# Tuning a minibinder against a DUF222 protein

A threonine sits in the first turn of a short helix on the target, where its hydroxyl and the nearby backbone amides are available for hydrogen bonding beside a mostly hydrophobic surface. The target is a DUF222 domain-containing protein from Pseudonocardia, possibly a single domain of it, and the binder was a 76-residue minibinder. Every structure and change in binding described here was predicted, not measured.

Target sequence: MPTGRLAPAQRLLTEALDTLDHAAGPAAGDTEMLSVLTVCEGAARRLDLIAVHTVAALQRRGVFADRGYRNPIGAVADLLGCEWADARRRVLGAQQVCQRVGLDGTVLPPRLPATAAAFEDGRIGLRHVEVIGKVLGTD

Starting binder: GERVRAMREEFERHIREALGFSADDPLASFLRVLAEEALRAVERGERSLEELEGMRARFRVVYRENFARLERQARR

Here is the predicted structure of the unmutated complex.
């Protein structure tokens, strides 16, 4: 299943991460090291956003069901080899911050629209989304 | 509305004070988002104002369980 853009994206990501790692090398000053830490947090939030969108798309396409899973959390845990809590965070995040599709095909806003906007902008991370969902009882 | 916005600001303030956050805390945007989301739910009729009070207490518990910044000492 070619994606058309995945191989170039992987190459660019590898190059960016190598550059970032080198920027944090022995010659870096303390201010530069702190900046690298901040850049890493921003990048991690952006990767979580992409992962959450991907989980939502896979769920919508029925991919987990096609592979014999009834529980999407279990599917993500198995497919990524990650802990239940990590899989749950991605699946519930997708349910809370991604656009939804109604039975008639209508695109509906996210369940948590303010949270979704903040997550999209990198103002909060996926752990913050998780906490908001727990507090509001939407998980 | 203007009433919902005023309530959102009050809700955010009470949570911030209960957790010992300053107004400049890096988590301030997180608190604003939580407050906005909670009050949008009230505005849409999905939650009552009474449930909003319960959300303040639940936030303290959930935040303490999930983030290490909360003081374990009693704030009374």

In the starting model, the binder's second helix laid Phe30, Val33 and Leu34 around target Ile132, while its Glu37 met that threonine, Thr115. The third helix ran along target Val131, Val135 and Leu136. Each step below mutated the parent, meaning the best design up to that point, and was judged against it.

## Step 1: E37K/R58V

Placed in the parent, E37K/R58V shifted predicted binding sharply for the worse. Binder Glu37 had hydrogen-bonded to the backbone of target Ala114 and Thr115 and to the Thr115 hydroxyl, while binder Arg58 had bonded to the backbone of target Val135. The variant could not be placed reliably. Lysine probably suited the amides at a helix start poorly, though valine also gave up a polar side chain.

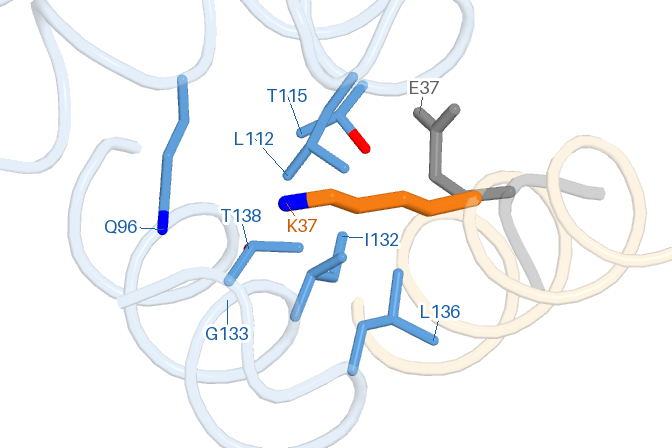
E37K overlaid on the parent's pose, with the old side chain gray, the new one orange and target residues, including Leu112, Thr115 and Leu136, blue. These views use one predicted model apiece and draw its polar contacts as dashes; a bond that most other predictions lack is treated as absent in the text.

## Step 2: E36Y/E37V/F67N

Relative to the parent, E36Y/E37V/F67N was predicted to bind far worse. Binder Glu36 had rested on target Ala114, and binder Phe67 on target Arg127, His128 and Val131. No dependable arrangement emerged, but valine at position 37 could not have supplied glutamate's hydrogen bonds.

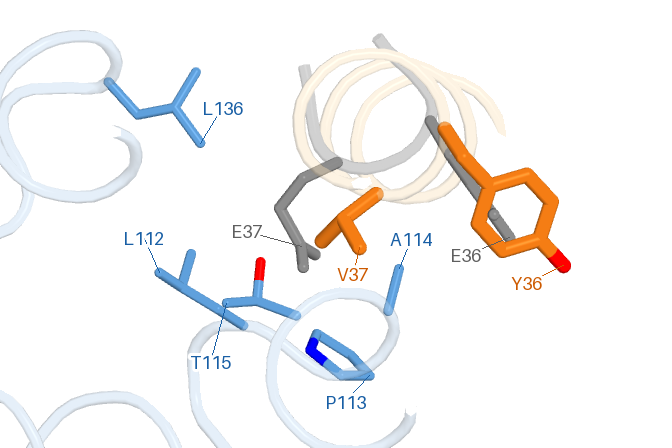
E37V and E36Y on the parent's pose, beside target Pro113, Ala114 and Thr115.

## Step 3: F30L/F59Q/N66H

The F30L/F59Q/N66H variant was expected to show weaker binding than the parent. Binder Leu30 kept phenylalanine's contacts with target His128, Val131 and Ile132. However, Gln59 only grazed target Val135, where Phe59 had covered it and Val131, and His66 lost Asn66's hydrogen bonds to target Arg127 and Lys134. Binder Val62 also slipped off target Val135, so a loosened third helix was a plausible cause.

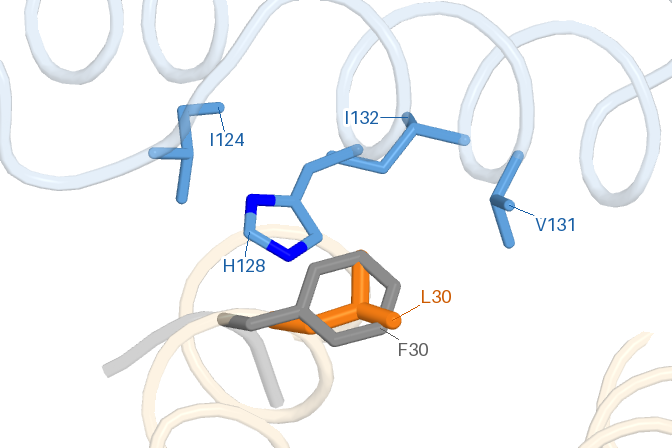
F30L among target Ile124, His128, Val131 and Ile132.

## Step 4: E37Q/F67L

For E37Q/F67L, the computed result was a loss of binding relative to the parent. Its position on the target was uncertain. Glutamine keeps glutamate's length and can still accept hydrogen bonds, which may explain why the loss was milder than with lysine or valine. It lacks the charge, however, and the smaller side chain at binder position 67 may also have contributed.

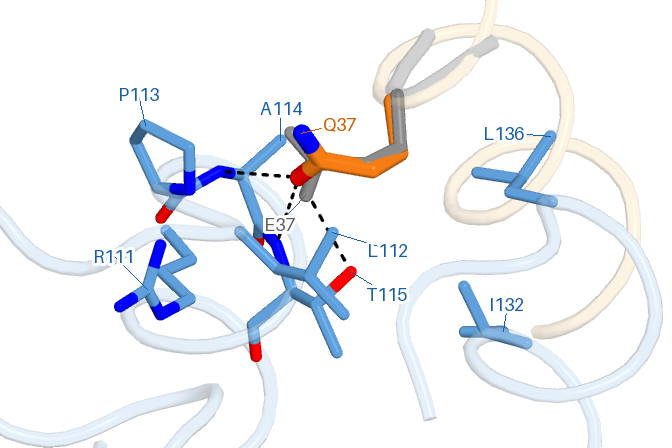
E37Q near target Leu112, Ala114 and Thr115.

## Step 5: E37K/R58Q

Carrying E37K/R58Q, the modelled complex appeared much less stable than the parent's. As in step 1, it had no well-defined geometry. Offering polar glutamine instead of valine at binder position 58 brought no rescue, although both variants removed Glu37 and Arg58 together, leaving their contributions unresolved.

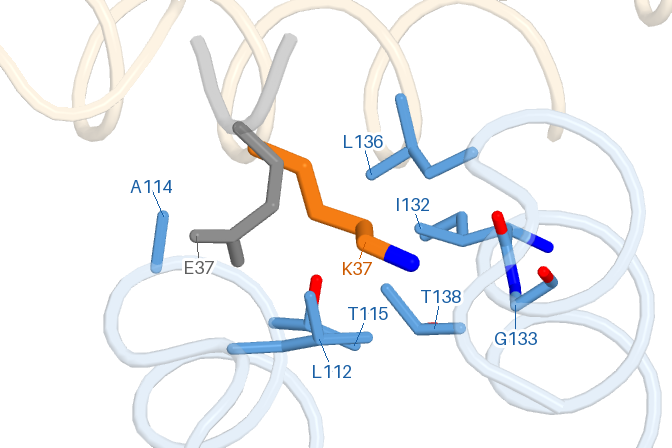
E37K superimposed on the parent's pose, with target Leu112, Ala114 and Thr115.

## Step 6: E37Y/A38M

Introducing E37Y/A38M moved predicted binding in a strongly unfavorable direction. Binder Ala38 had only brushed target Leu136, and the variant's contacts could not be established. Tyrosine was probably a poor fit where binder Glu37 had lain against target Leu112, Ala114 and Leu136, and methionine may have added crowding.

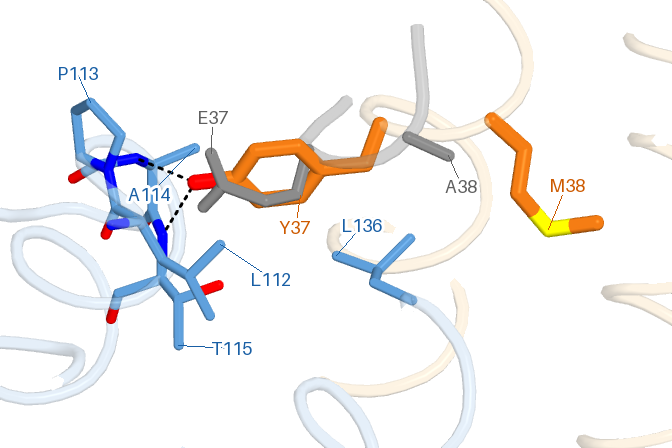
E37Y and A38M beside target Leu112, Thr115 and Leu136.

## Step 7: E37M/R44M

Compared with the parent, E37M/R44M was computed to bind much more weakly. Binder Arg44 had made only glancing contact with target Arg111 and Pro113, so position 37 was the likelier cause, though no trustworthy structure confirmed it. Methionine can imitate glutamate's flexible carbon stem but not its charged tip.

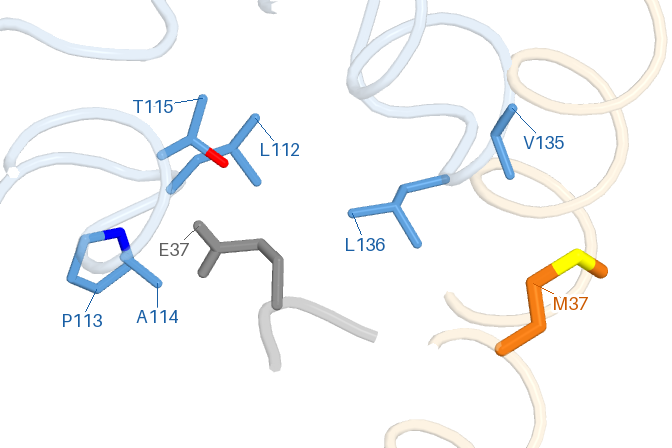
E37M mapped onto the parent's pose, near target Leu112, Thr115 and Leu136.

## Step 8: L27P/E36F/E37R

The L27P/E36F/E37R variant was predicted to show far weaker binding than the parent. Binder Leu27 had lightly touched target His128, and the variant found no settled placement. Proline could have distorted the second helix, while arginine reversed the charge facing target Ala114 and Thr115. Any effect of binder Phe36 was obscured.

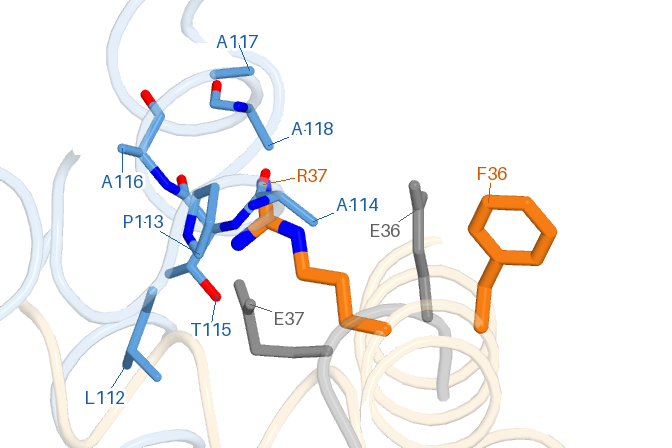
E37R and E36F on the parent's pose, along target Leu112 through Ala118.

## Step 9: L34M/E37M

When binding was computed for L34M/E37M, the result was a large loss against the parent. Binder Leu34 had nestled against target Ile132 and Val135, and the new contacts were uncertain. Leucine to methionine is usually a mild exchange, so suspicion again fell on E37M, shared with step 7.

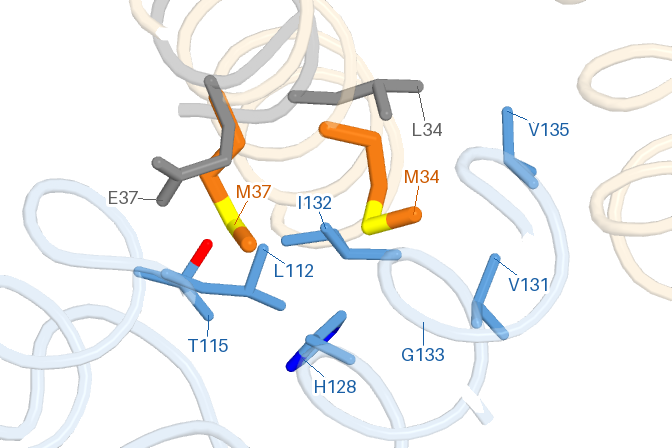
E37M and L34M laid over the parent's pose, with target Thr115, Ile132 and Val135.

## Step 10: E37L/R44L/R47K

With E37L/R44L/R47K, the predicted complex looked far less stable than the parent's. Arg47, in a binder loop, had hydrogen-bonded to the backbone of target Leu136, and the model was too uncertain to show whether lysine did likewise. Leucine at position 37 would presumably have left the target's backbone amides without a partner.

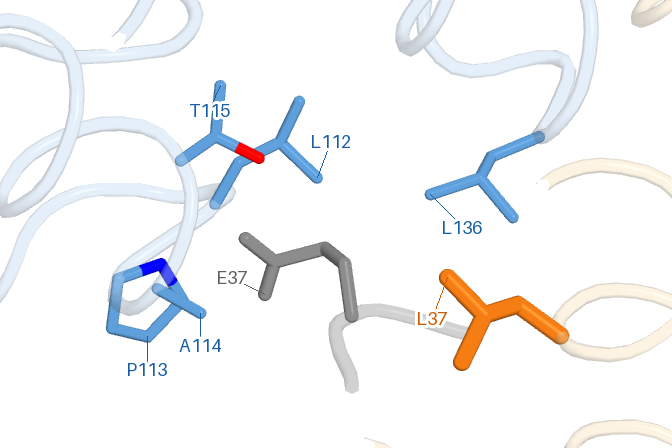
E37L placed on the parent's pose, beside target Leu112, Ala114 and Thr115.

## Step 11: E37I/R40I/R47S

In the parent, E37I/R40I/R47S shifted expected binding steeply downward. Binder Arg40 had skimmed target Pro113 and Ala114, and no reliable complex emerged for the variant. Serine was probably too short to reach target Leu136, and the added hydrophobic surface apparently did not repay the polar groups removed.

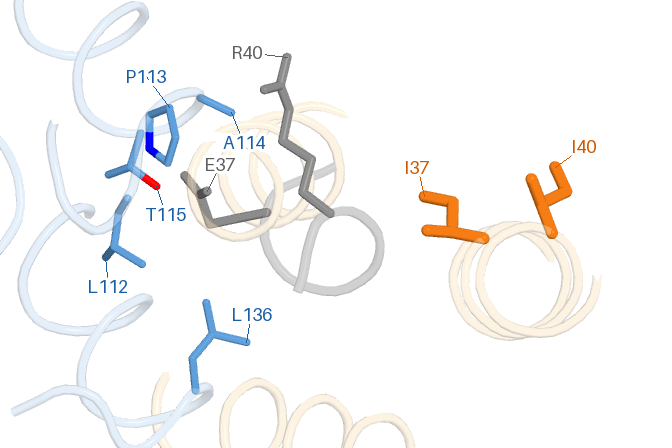
E37I and R40I overlaid on the parent's pose, near target Pro113, Ala114 and Thr115.

## Step 12: V33S/R58W/F67M

Relative to the parent, V33S/R58W/F67M was modelled as binding far worse. Binder Val33 had sat among target Thr115, Ala118, Ile124 and Ile132. The variant's placement was doubtful, but serine may have underfilled that space, and tryptophan may have broken binder Arg58's link to the target Val135 backbone. Keeping Glu37 was evidently not sufficient.

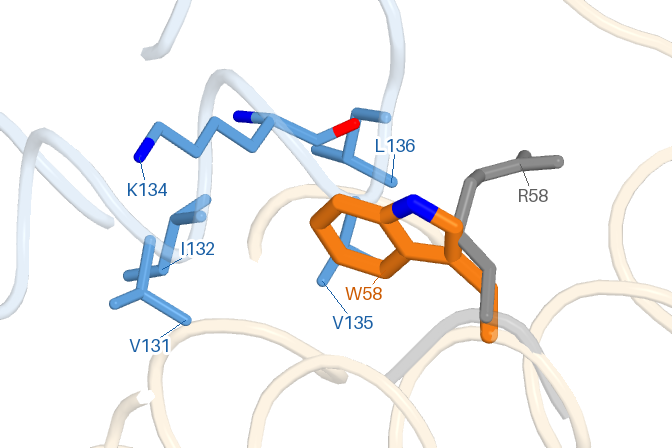
R58W on the parent's pose, with target Lys134, Val135 and Leu136.

## Step 13: F30L/E37I

The F30L/E37I variant was expected to bind much less tightly than the parent. It gave no convincing bound arrangement. Since binder Leu30 had preserved the local contacts in step 3, the branched, nonpolar isoleucine at position 37 was the more probable culprit. The starting design remained the parent.

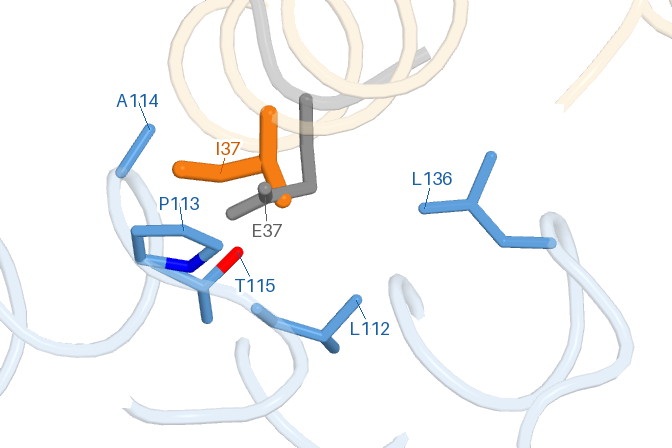
E37I superimposed on the parent's pose, among target Leu112, Thr115 and Leu136.

## Step 14: V33T/R47Y/V62A

For V33T/R47Y/V62A, the predicted result was a large gain in binding, and this variant became the parent. Binder Thr33, similar in shape to valine, kept the contacts with target Thr115, Ala118, Ile124 and Ile132, and binder Glu37 newly reached target Ile132.

The other mutations shed contacts. Tyr47 lost the hydrogen bond to target Leu136 and found no lasting partner, while Ala62 only brushed target Val135, where Val62 had also covered Val131 and Lys134. A smaller residue may have let the helices settle differently, but the contacts did not explain so large a gain, and no mutation could be credited alone.

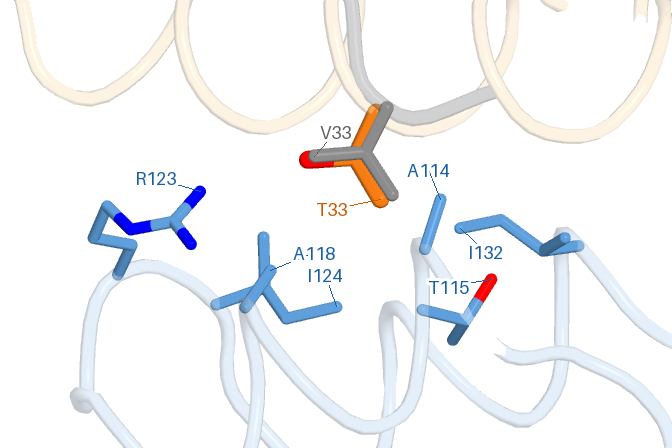
V33T surrounded by target Thr115, Ala118, Ile124 and Ile132.

## Step 15: F30Q/M55L/R58W

Carrying F30Q/M55L/R58W, the computed complex appeared much less stable than the new parent's. Binder Phe30 had covered target His128, Val131 and Ile132, Met55 had met target Leu136, and Arg58 had bonded to the backbone of target Lys134 and Val135. The new geometry was unresolved. Polar glutamine probably suited that largely hydrophobic patch poorly, and R58W had also accompanied the large loss in step 12.

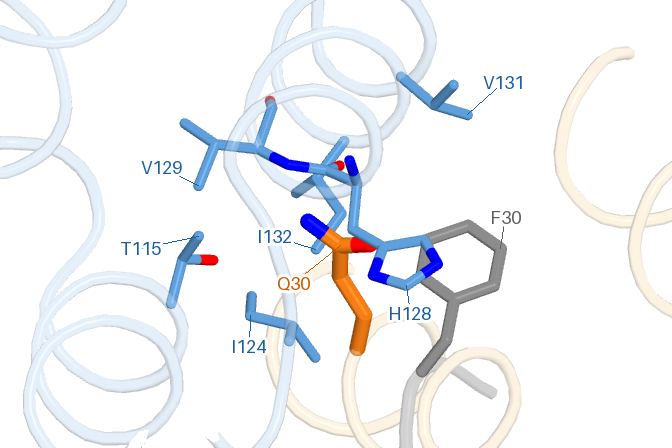
F30Q mapped onto the parent's pose, near target His128, Val131 and Ile132.

## Step 16: R32K/E36Q

Placed in the parent, R32K/E36Q shifted predicted binding favorably, and both mutations were carried forward. Binder position 32 had no persistent target contact before or after, and Gln36, like Glu36, only grazed target Ala114. Binder Thr33 even lost its contact with target Ile124. The contacts therefore offered no explanation, although removing a negative charge next to binder Glu37 might have helped.

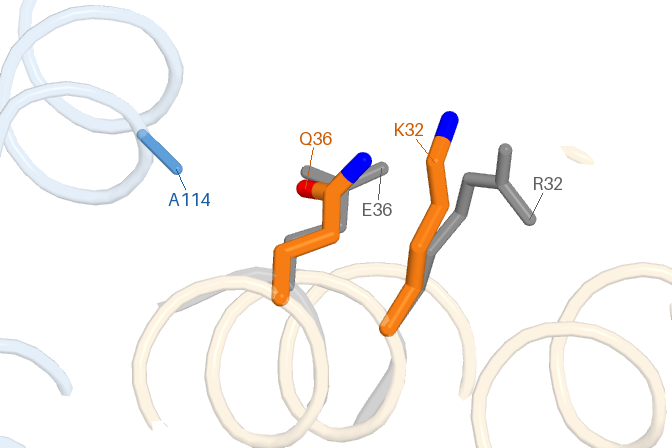
E36Q and R32K shown with target Ala114.

## Step 17: P26E/E37D

Against the updated parent, P26E/E37D was predicted to bind far worse and was not kept. Binder Glu26 gained a salt bridge to target Arg45 and a hydrogen bond to target His128, where proline had made no regular contact. Binder Leu34 and Gln36 also gained packing against target Leu136 and Ala114, respectively.

Binder Asp37 retained the hydrogen bonds to target Ala114 and Thr115 but no longer touched target Ile132 or Leu136. Being one carbon shorter, it may have reached its polar partners at the expense of a snug fit. Losing proline near the start of the binder's second helix could also have been costly.

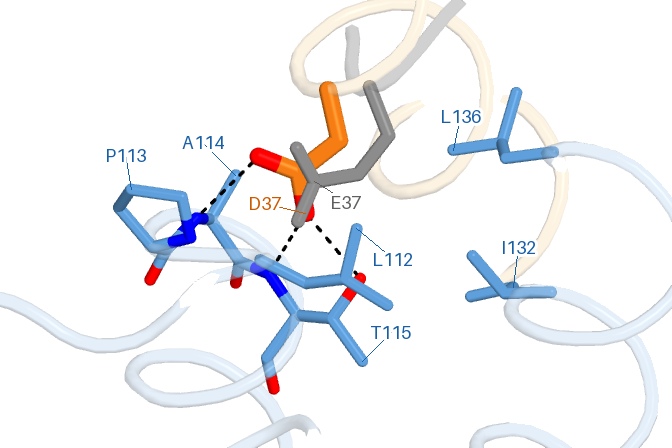
E37D among target Ala114, Thr115, Ile132 and Leu136.

## The resulting design

The best design came from step 16 and carried R32K/V33T/E36Q/R47Y/V62A. It was predicted to bind far better than the start, with a confidently modelled interface.

Final binder: GERVRAMREEFERHIREALGFSADDPLASFLKTLAQEALRAVERGEYSLEELEGMRARFRVAYRENFARLERQARR

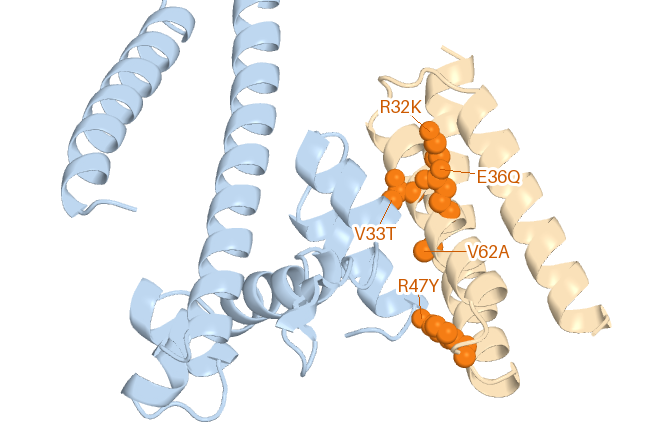
The whole final complex, with the target pale blue, the binder pale orange and side chains that differ from the start as orange spheres.

## What this target wants from a binder

Above all, the predictions favored glutamate at binder position 37. Its carboxylate capped the target helix at Ala114 and Thr115, while its stem lay against target Leu112, Ile132 and Leu136. Every variant that replaced it fared worse, including those with glutamine or aspartate. This suggested that both charge and length mattered, although each replacement came with other mutations.

Around that anchor, the favored binder presented hydrophobic Phe30, Leu34 and Met55 to target Val131, Ile132, Val135 and Leu136. It had a small branched residue at position 33, threonine in the best design, and Arg58 to donate hydrogen bonds to the backbone of target Lys134 and Val135. At the rim, binder Ser29 and Arg40 rested on target Arg123 and Pro113, respectively.

Predicted gains came from grouped changes at binder positions 33, 47 and 62, then 32 and 36, even though some contacts disappeared. The predictions argued against basic or hydrophobic residues at position 37 and, less directly, against glutamine at 30 or 59, serine at 33 and replacement of Arg58.